Student: The target is large ribosomal subunit protein bL21, from Bacteria candidate phyla: MDKNIENKKFAIIKLAGTQLKVFEGKQYEVNKLDGKKGDTLEIKDVLLVSDGENTKLGTPLVEGSKVVLEITSQKKDDKIDVFKYKSKSRYRRSAGHRSLISRVSVKEIV

The starting design is a nanobody: EVQLLESGGGEVQPGGSLRLSCAASGFTFGLYAMSWYRQAPGKQREWVSTIYLGDSTEYAESVKGRFTISRDNAKNTLYLQMSSLRAEDTAVYYCAKRGGFYTGGESEQYLYWGQGTLVTVKP

The predicted pose of the binder on its target:
Amino acid sequence: MDKNIENKKFAIIKLAGTQLKVFEGKQYEVNKLDGKKGDTLEIKDVLLVSDGENTKLGTPLVEGSKVVLEITSQKKDDKIDVFKYKSKSRYRRSAGHRSLISRVSVKEIV
Amino acid sequence: EVQLLESGGGEVQPGGSLRLSCAASGFTFGLYAMSWYRQAPGKQREWVSTIYLGDSTEYAESVKGRFTISRDNAKNTLYLQMSSLRAEDTAVYYCAKRGGFYTGGESEQYLYWGQGTLVTVKP
């Protein structure tokens, strides 16, 4: 257990088809997002935000809140992207194509 | 609300140098990648350089070694130091803010542009 769990702001967000509990400064792997390495995305789908003392629960979203992410890695999938557009049967070949992942770093929870 | 104001353009001889500046406002400057683009007469706008969070940099092949992107987050200012200028560098240079939104299960990427500053390298 991390001793600083009580000390950090976190949010629960909807991102890339899933719900995530995220902390500022932490990195996460998610289903691939649009954008390039180094791009910033502002996530408006915030379900809950907490500063460790106070919690805001969305109904369904916490209005005025956002999570600012940096895309820190996009897996190379140039050949996979071309292949997937060509045929449904080639889509099922699955020749080691696990390229639908982005890494993100949480820069700010507002 | 996002405002980008380029300056520092002008006329220069081949081999000369210029420093472009871009004053930015309306956003938290250090949380976004910033880019320079340029558009020569009759051509499409092309990417020149980007500075990312953490100040790593990337350059178009045509300008590597001659141009340096930098920024001052305390002054909300982006810079492009250009040296060894050539006739083909003649263009309007644009400052751009990079960013995107994720809402309702979709993401979108945007560039916000300034009005540009003209750089002319005389033949």

How does it sit on the target?

Tutor: The structures and all effects on binding are computed predictions, not measurements. Numbering runs sequentially along each chain, not by an antibody scheme.

CDR3 lies along a target strand, with G100 and Y102 pairing backbones with target T40, E42 and K44, while binder R98 forms a salt bridge to target D39. In CDR1, L31 and Y32 meet target T40, E42 and E108. In CDR2, Y52 and L53 rest against target G38, E70 and K107.

Student: Binder Y102 also nestles against target L15, L33 and I43 and hydrogen-bonds to the A16 backbone. Y102→R: keep or toss, binding-wise?

Tutor: Toss; predicted binding worsens greatly. No reliable pose emerges, but a charged arginine probably suits these greasy neighbours poorly.

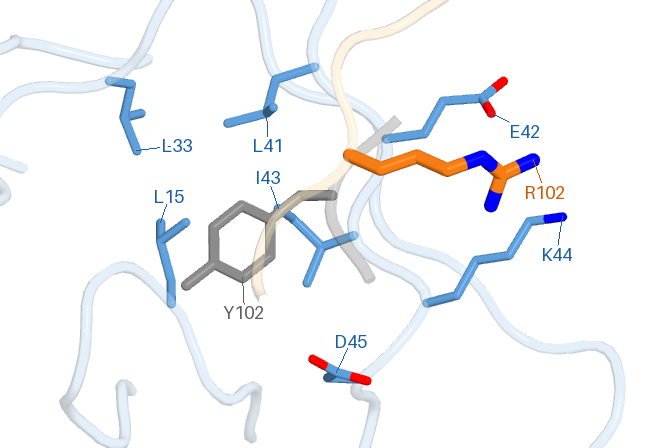
Y102→R, with the old side chain gray, the new one orange, and target residues including L15, L33 and I43 blue. These views use one predicted model apiece and draw its polar contacts as dashes; a bond that most other predictions lack is treated as absent in the text.

Student: Binder Y52 touches target G38, and binder R98 pairs with target D39 near the like-charged K36. Does Y52→F + R98→D render the binder less effective?

Tutor: Yes, it is predicted to be far less effective, and its placement is uncertain. Aspartate may repel target D39, though this mutant cannot separate the two mutations.

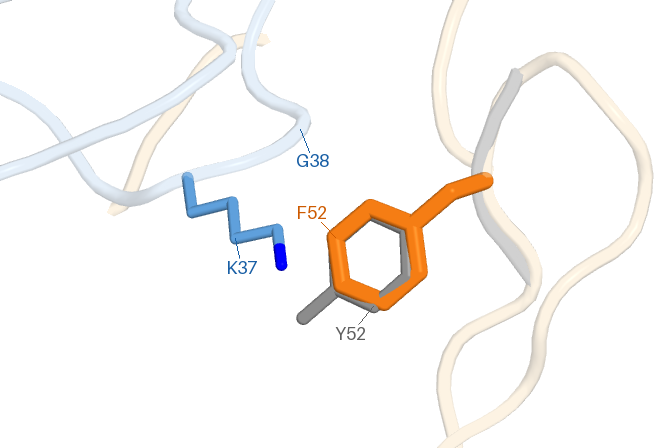
Y52→F, laid onto the parent's pose, beside target K37 and G38.

Student: Binder G99 only grazes target T40. Should I expect G99→V to leave binding intact, or change it?

Tutor: Expect a change for the better, making this the parent sequence. V99 rests against target E42. Binder L31, R98 and Y102 gain contact with target K107, D39 and L41, respectively, while binder Y102 leaves target L33 and binder T103 leaves target K44. Valine may fill spare room and stiffen the loop.

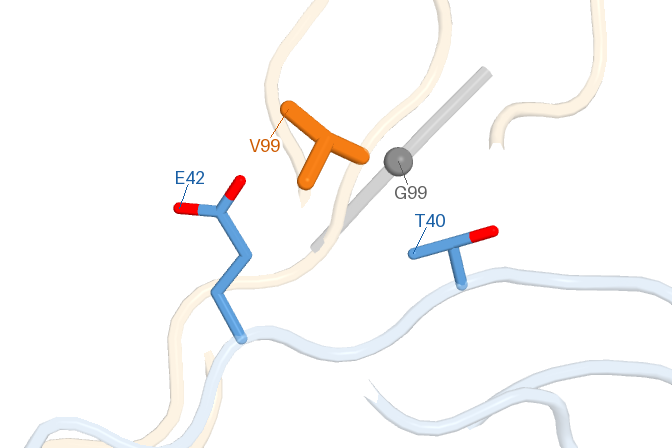
G99→V beside target T40 and E42.

Student: Binder L53 now pairs backbones with target G38 and leans on G38 and E70. L53→I: keep or toss?

Tutor: Toss; modelled binding worsens. I53 keeps target E70 but loses G38, hydrogen bond included. Branching closer to the backbone may hinder that close approach.

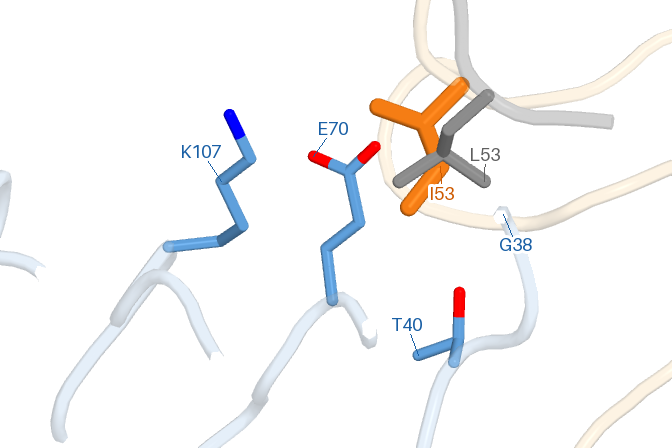
L53→I with target G38, T40, E70 and K107.

Student: Binder Y52 lies against target K36 and G38. Does Y52→E make the binder less effective?

Tutor: Yes, less effective in the prediction. E52 only brushes target G38. Binder R98 also loses its packing against target D39, and binder S107 its hydrogen bond to target D34. An opposite charge near the lysine apparently cannot replace a broad ring.

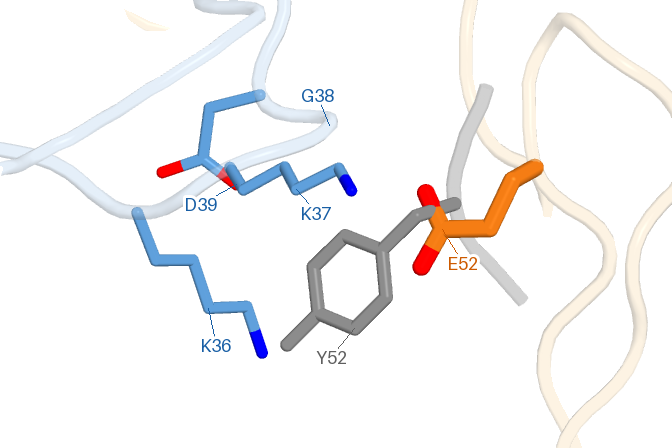
Y52→E beside target K36, K37, G38 and D39.

Student: The backbone of binder G104 hydrogen-bonds to target D45. Should G104→L leave binding intact, or change it?

Tutor: Predicted binding changes greatly for the worse. There is no dependable pose to inspect, but the loop may need glycine's small size or flexibility here.

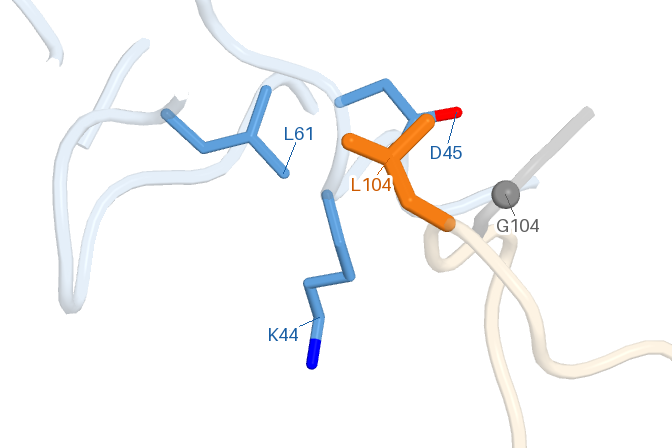
G104→L, laid onto the parent's pose, near target K44, D45 and L61.

Student: Binder R98 presses against target D39 and forms a salt bridge with it. R98→Y: keep or toss?

Tutor: Toss; computed binding worsens sharply. Y98 still touches target D39 but cannot form a salt bridge, suggesting that the positive charge matters.

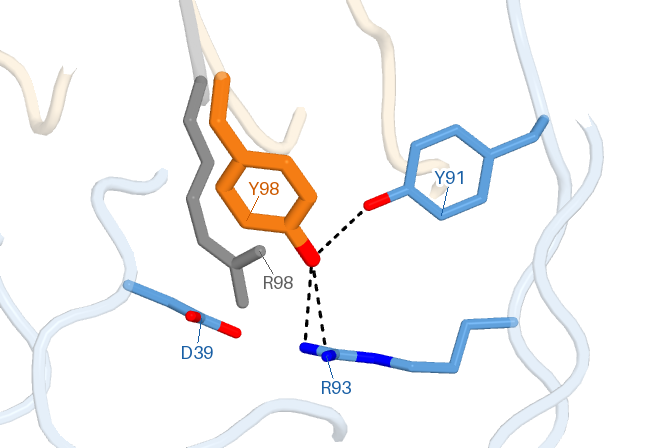
R98→Y, with the parent laid onto the new pose, near target D39, Y91 and R93.

Student: Binder F101 rests on target E42 and K44, and binder S107 hydrogen-bonds to target D34. Does F101→M + S107→W render the binder less effective?

Tutor: Yes, it is modelled as less effective. M101 merely skims target L41, E42 and K44, while W107 trades the hydrogen bond for contact with target D34 and L41. Binder T103 regains target K44. Losing the phenyl ring or the hydrogen bond could be responsible.

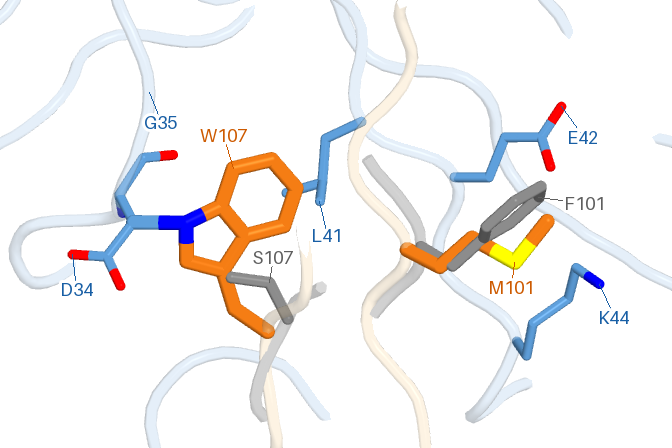
F101→M + S107→W with target D34, L41, E42 and K44.

Student: What about S107→H alone, replacing that serine bonded to target D34? Is binding intact or changed?

Tutor: Changed for the worse, by prediction. H107 meets target D34 and L41, and binder T103 again touches target K44. These contacts seemingly fail to repay the lost hydrogen bond in this parent sequence.

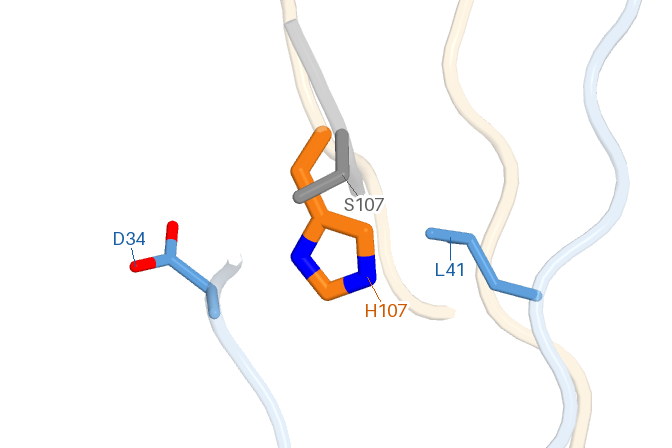
S107→H beside target D34 and L41.

Student: Back to binder R98, the salt-bridge partner of target D39. R98→E: keep or toss?

Tutor: Toss; predicted binding is far worse, with no trustworthy pose. Glutamate would set one negative charge against another. Like the aspartate and tyrosine mutants, this fits a need for positive charge here.

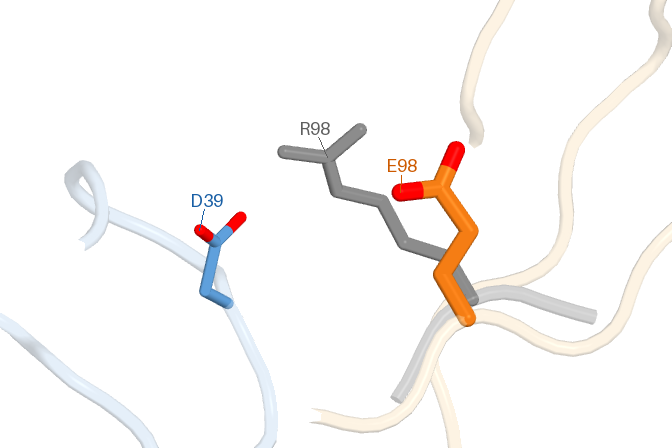
R98→E beside target D39.

Student: Binder Y102 sits among target L15, L41 and I43 and hydrogen-bonds to the A16 backbone. Does Y102→F make the binder less effective?

Tutor: Yes, far less effective in the model. F102 keeps target L15 and I43 and the backbone pairing with E42 and K44, but loses L41 and the bond to A16. Only a hydroxyl is removed, so that group probably anchors the ring.

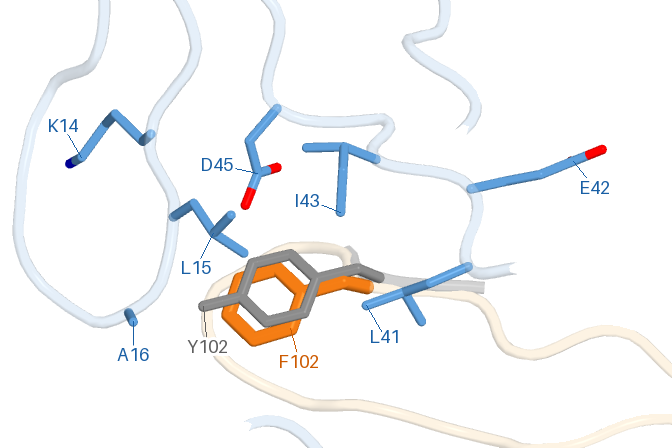
Y102→F among target L15, A16, L41 and I43.

Student: Binder Y102 has those same partners, and the backbone of binder G105 bonds to target D45. Should I expect Y102→R + G105→N to leave binding intact?

Tutor: Expect a large change for the worse. R102 contacts target L15, L33 and L41 and still pairs with E42, but loses the bonds to A16 and K44. N105 gives up target D45 and hardly reaches A16 and G17, and binder S107 loses its bond to target D34. Y102→R fares badly alone in the starting design, so it may suffice to explain this; the part played by G105→N is unknown.

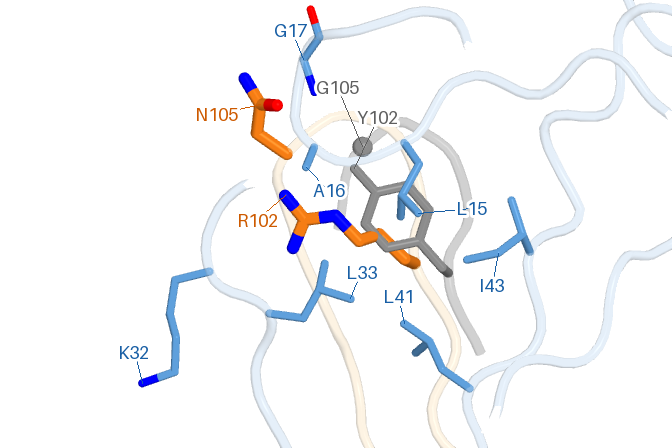
Y102→R + G105→N with target L15, A16, G17, L33 and L41.

Student: Binder Y52 covers target K36 and G38. Y52→H: keep or toss?

Tutor: Toss; computed binding worsens. H52 retains target G38 but, like glutamate, loses K36. The larger tyrosine ring may be needed to span both.

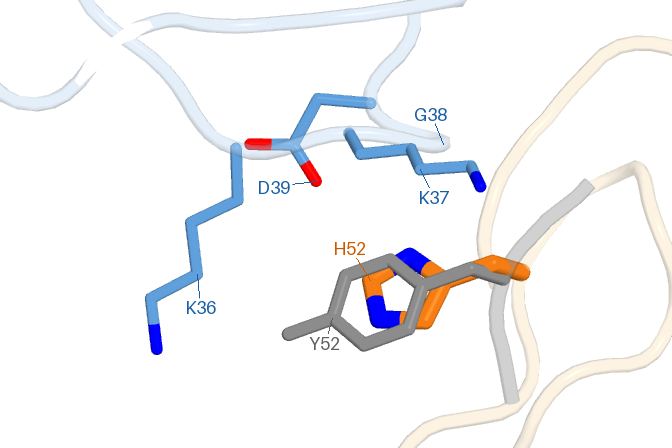
Y52→H beside target K36, K37, G38 and D39.

Student: Binder G100 pairs backbones with target T40 and E42. Does G100→I render the binder less effective?

Tutor: No, it is predicted to be more effective, and G100→I joins G99→V in the parent sequence. I100 keeps the pairing and adds contact with target D39 and L41. Binder Y102 regains target L33 and switches its hydrogen bond from the A16 backbone to that of D34, and binder S107 settles against target D34. Isoleucine favors strand geometry and probably covers surface that glycine leaves bare.

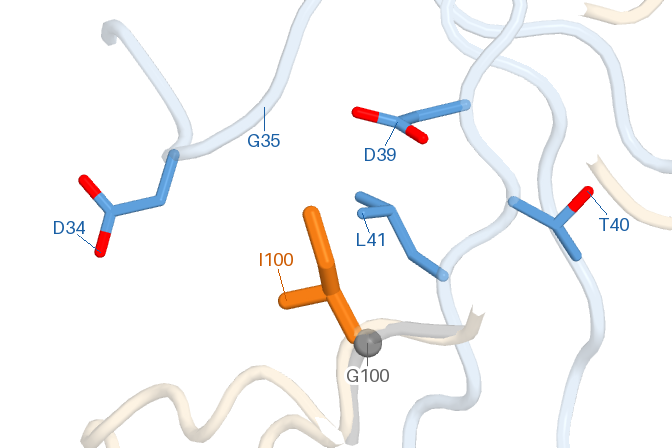
G100→I with target D34, D39, T40 and L41.

Student: Binder L31 touches target K107 and E108, and its backbone bonds to target T40. Should L31→V leave binding intact, or change it?

Tutor: Modelled binding changes greatly for the worse. V31 retains only target K107, and binder L53 loses its backbone bond to target G38. Binder T28 and A33 gain hydrogen bonds to target E108 and T40, respectively, and binder Y32 meets target V68. The shorter, branched side chain may resettle CDR1 at a cost to CDR2.

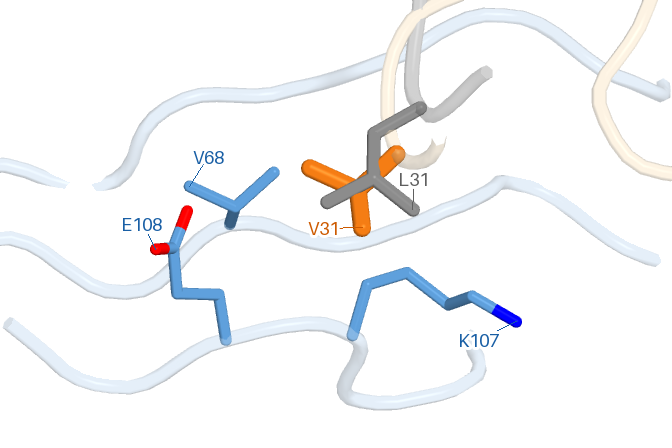
L31→V near target V68, K107 and E108.

Student: Binder T103 lightly brushes target K44 and D45, while binder S107 touches and hydrogen-bonds to target D34. T103→S + S107→Y: keep or toss?

Tutor: Keep; predicted binding improves, and both enter the parent sequence. The pose shifts, with S103 against target K44 and Y107 against target L33 and D34. Binder Y102 leaves target L33 and L41, and its hydrogen bond returns from D34 to A16. The loop may simply fit better, but neither mutation can take the credit alone. The histidine and tryptophan mutants at 107 fare worse in an earlier parent, so a ring is no general recipe.

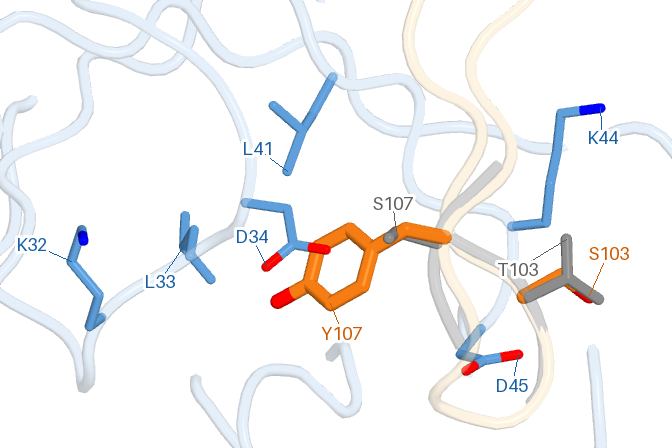
T103→S + S107→Y with target L33, D34, K44 and D45.

Student: Binder F101 now rests on target E42. Does F101→I make the binder less effective?

Tutor: Yes, less effective by prediction. I101 touches both target E42 and K44, so the contacts don't explain the decline. A preference for a flat ring would also fit the methionine-containing mutant.

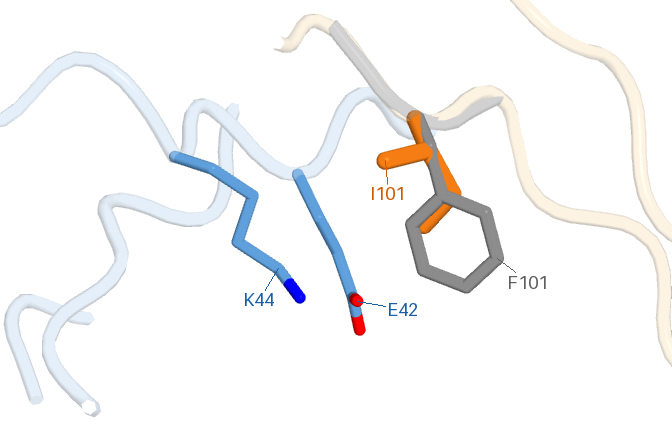
F101→I beside target E42 and K44.

Student: Binder L53 still pairs with target G38 and contacts G38 and E70. Should I expect L53→A to leave binding intact, or change it?

Tutor: Expect a change for the worse. A53 keeps target E70 but loses G38, and binder Y52 slips off target K36. Since isoleucine also loses G38, leucine's particular shape probably helps seat CDR2.

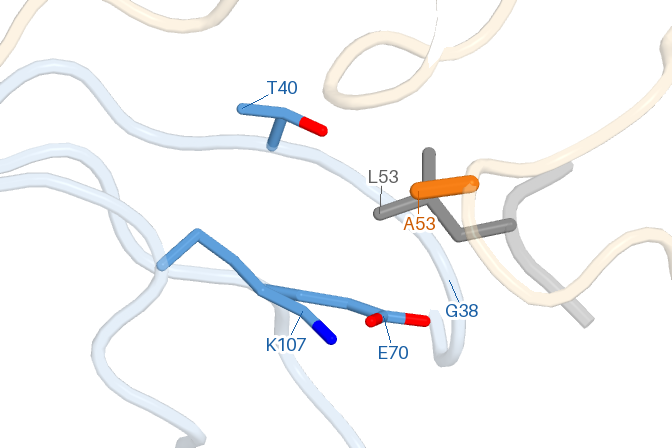
L53→A with target G38, T40, E70 and K107.

Student: Which design comes out best overall?

Tutor: The one carrying G99→V + G100→I + T103→S + S107→Y, with a confidently modelled interface and far better predicted binding than the start: EVQLLESGGGEVQPGGSLRLSCAASGFTFGLYAMSWYRQAPGKQREWVSTIYLGDSTEYAESVKGRFTISRDNAKNTLYLQMSSLRAEDTAVYYCAKRVIFYSGGEYEQYLYWGQGTLVTVKP

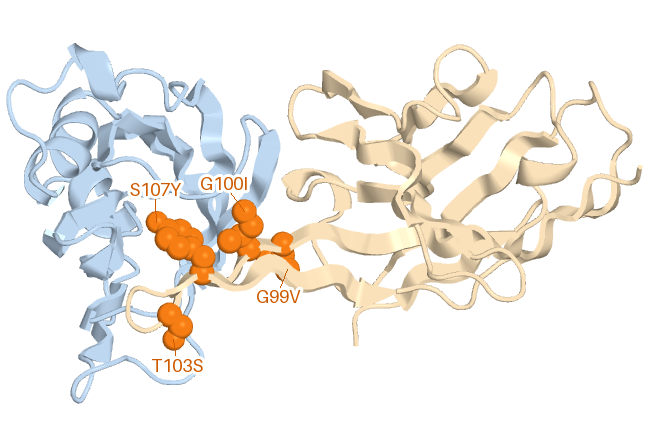
The final complex, with the target pale blue, the binder pale orange, and side chains that differ from the start as orange spheres.

Student: So what does this target want from a binder?

Tutor: The predictions favor a CDR3 that pairs backbones with target T40, E42 and K44, carrying branched hydrophobic side chains, V99 and I100, in place of glycines. They strongly favor positive binder R98 opposite target D39, and binder Y102 with its ring against target L15 and I43 and its hydroxyl available to the target backbone. They also prefer phenylalanine at binder 101, and S103 with Y107 as a pair.

Outside CDR3, they favor leucines at binder 31 and 53, preserving backbone bonds to target T40 and G38, and binder Y52 spanning target K36 and G38. They argue against shortening or rebranching those leucines, putting an acid at 52 or 98, replacing the tyrosine at 102, or adding bulk at binder G104.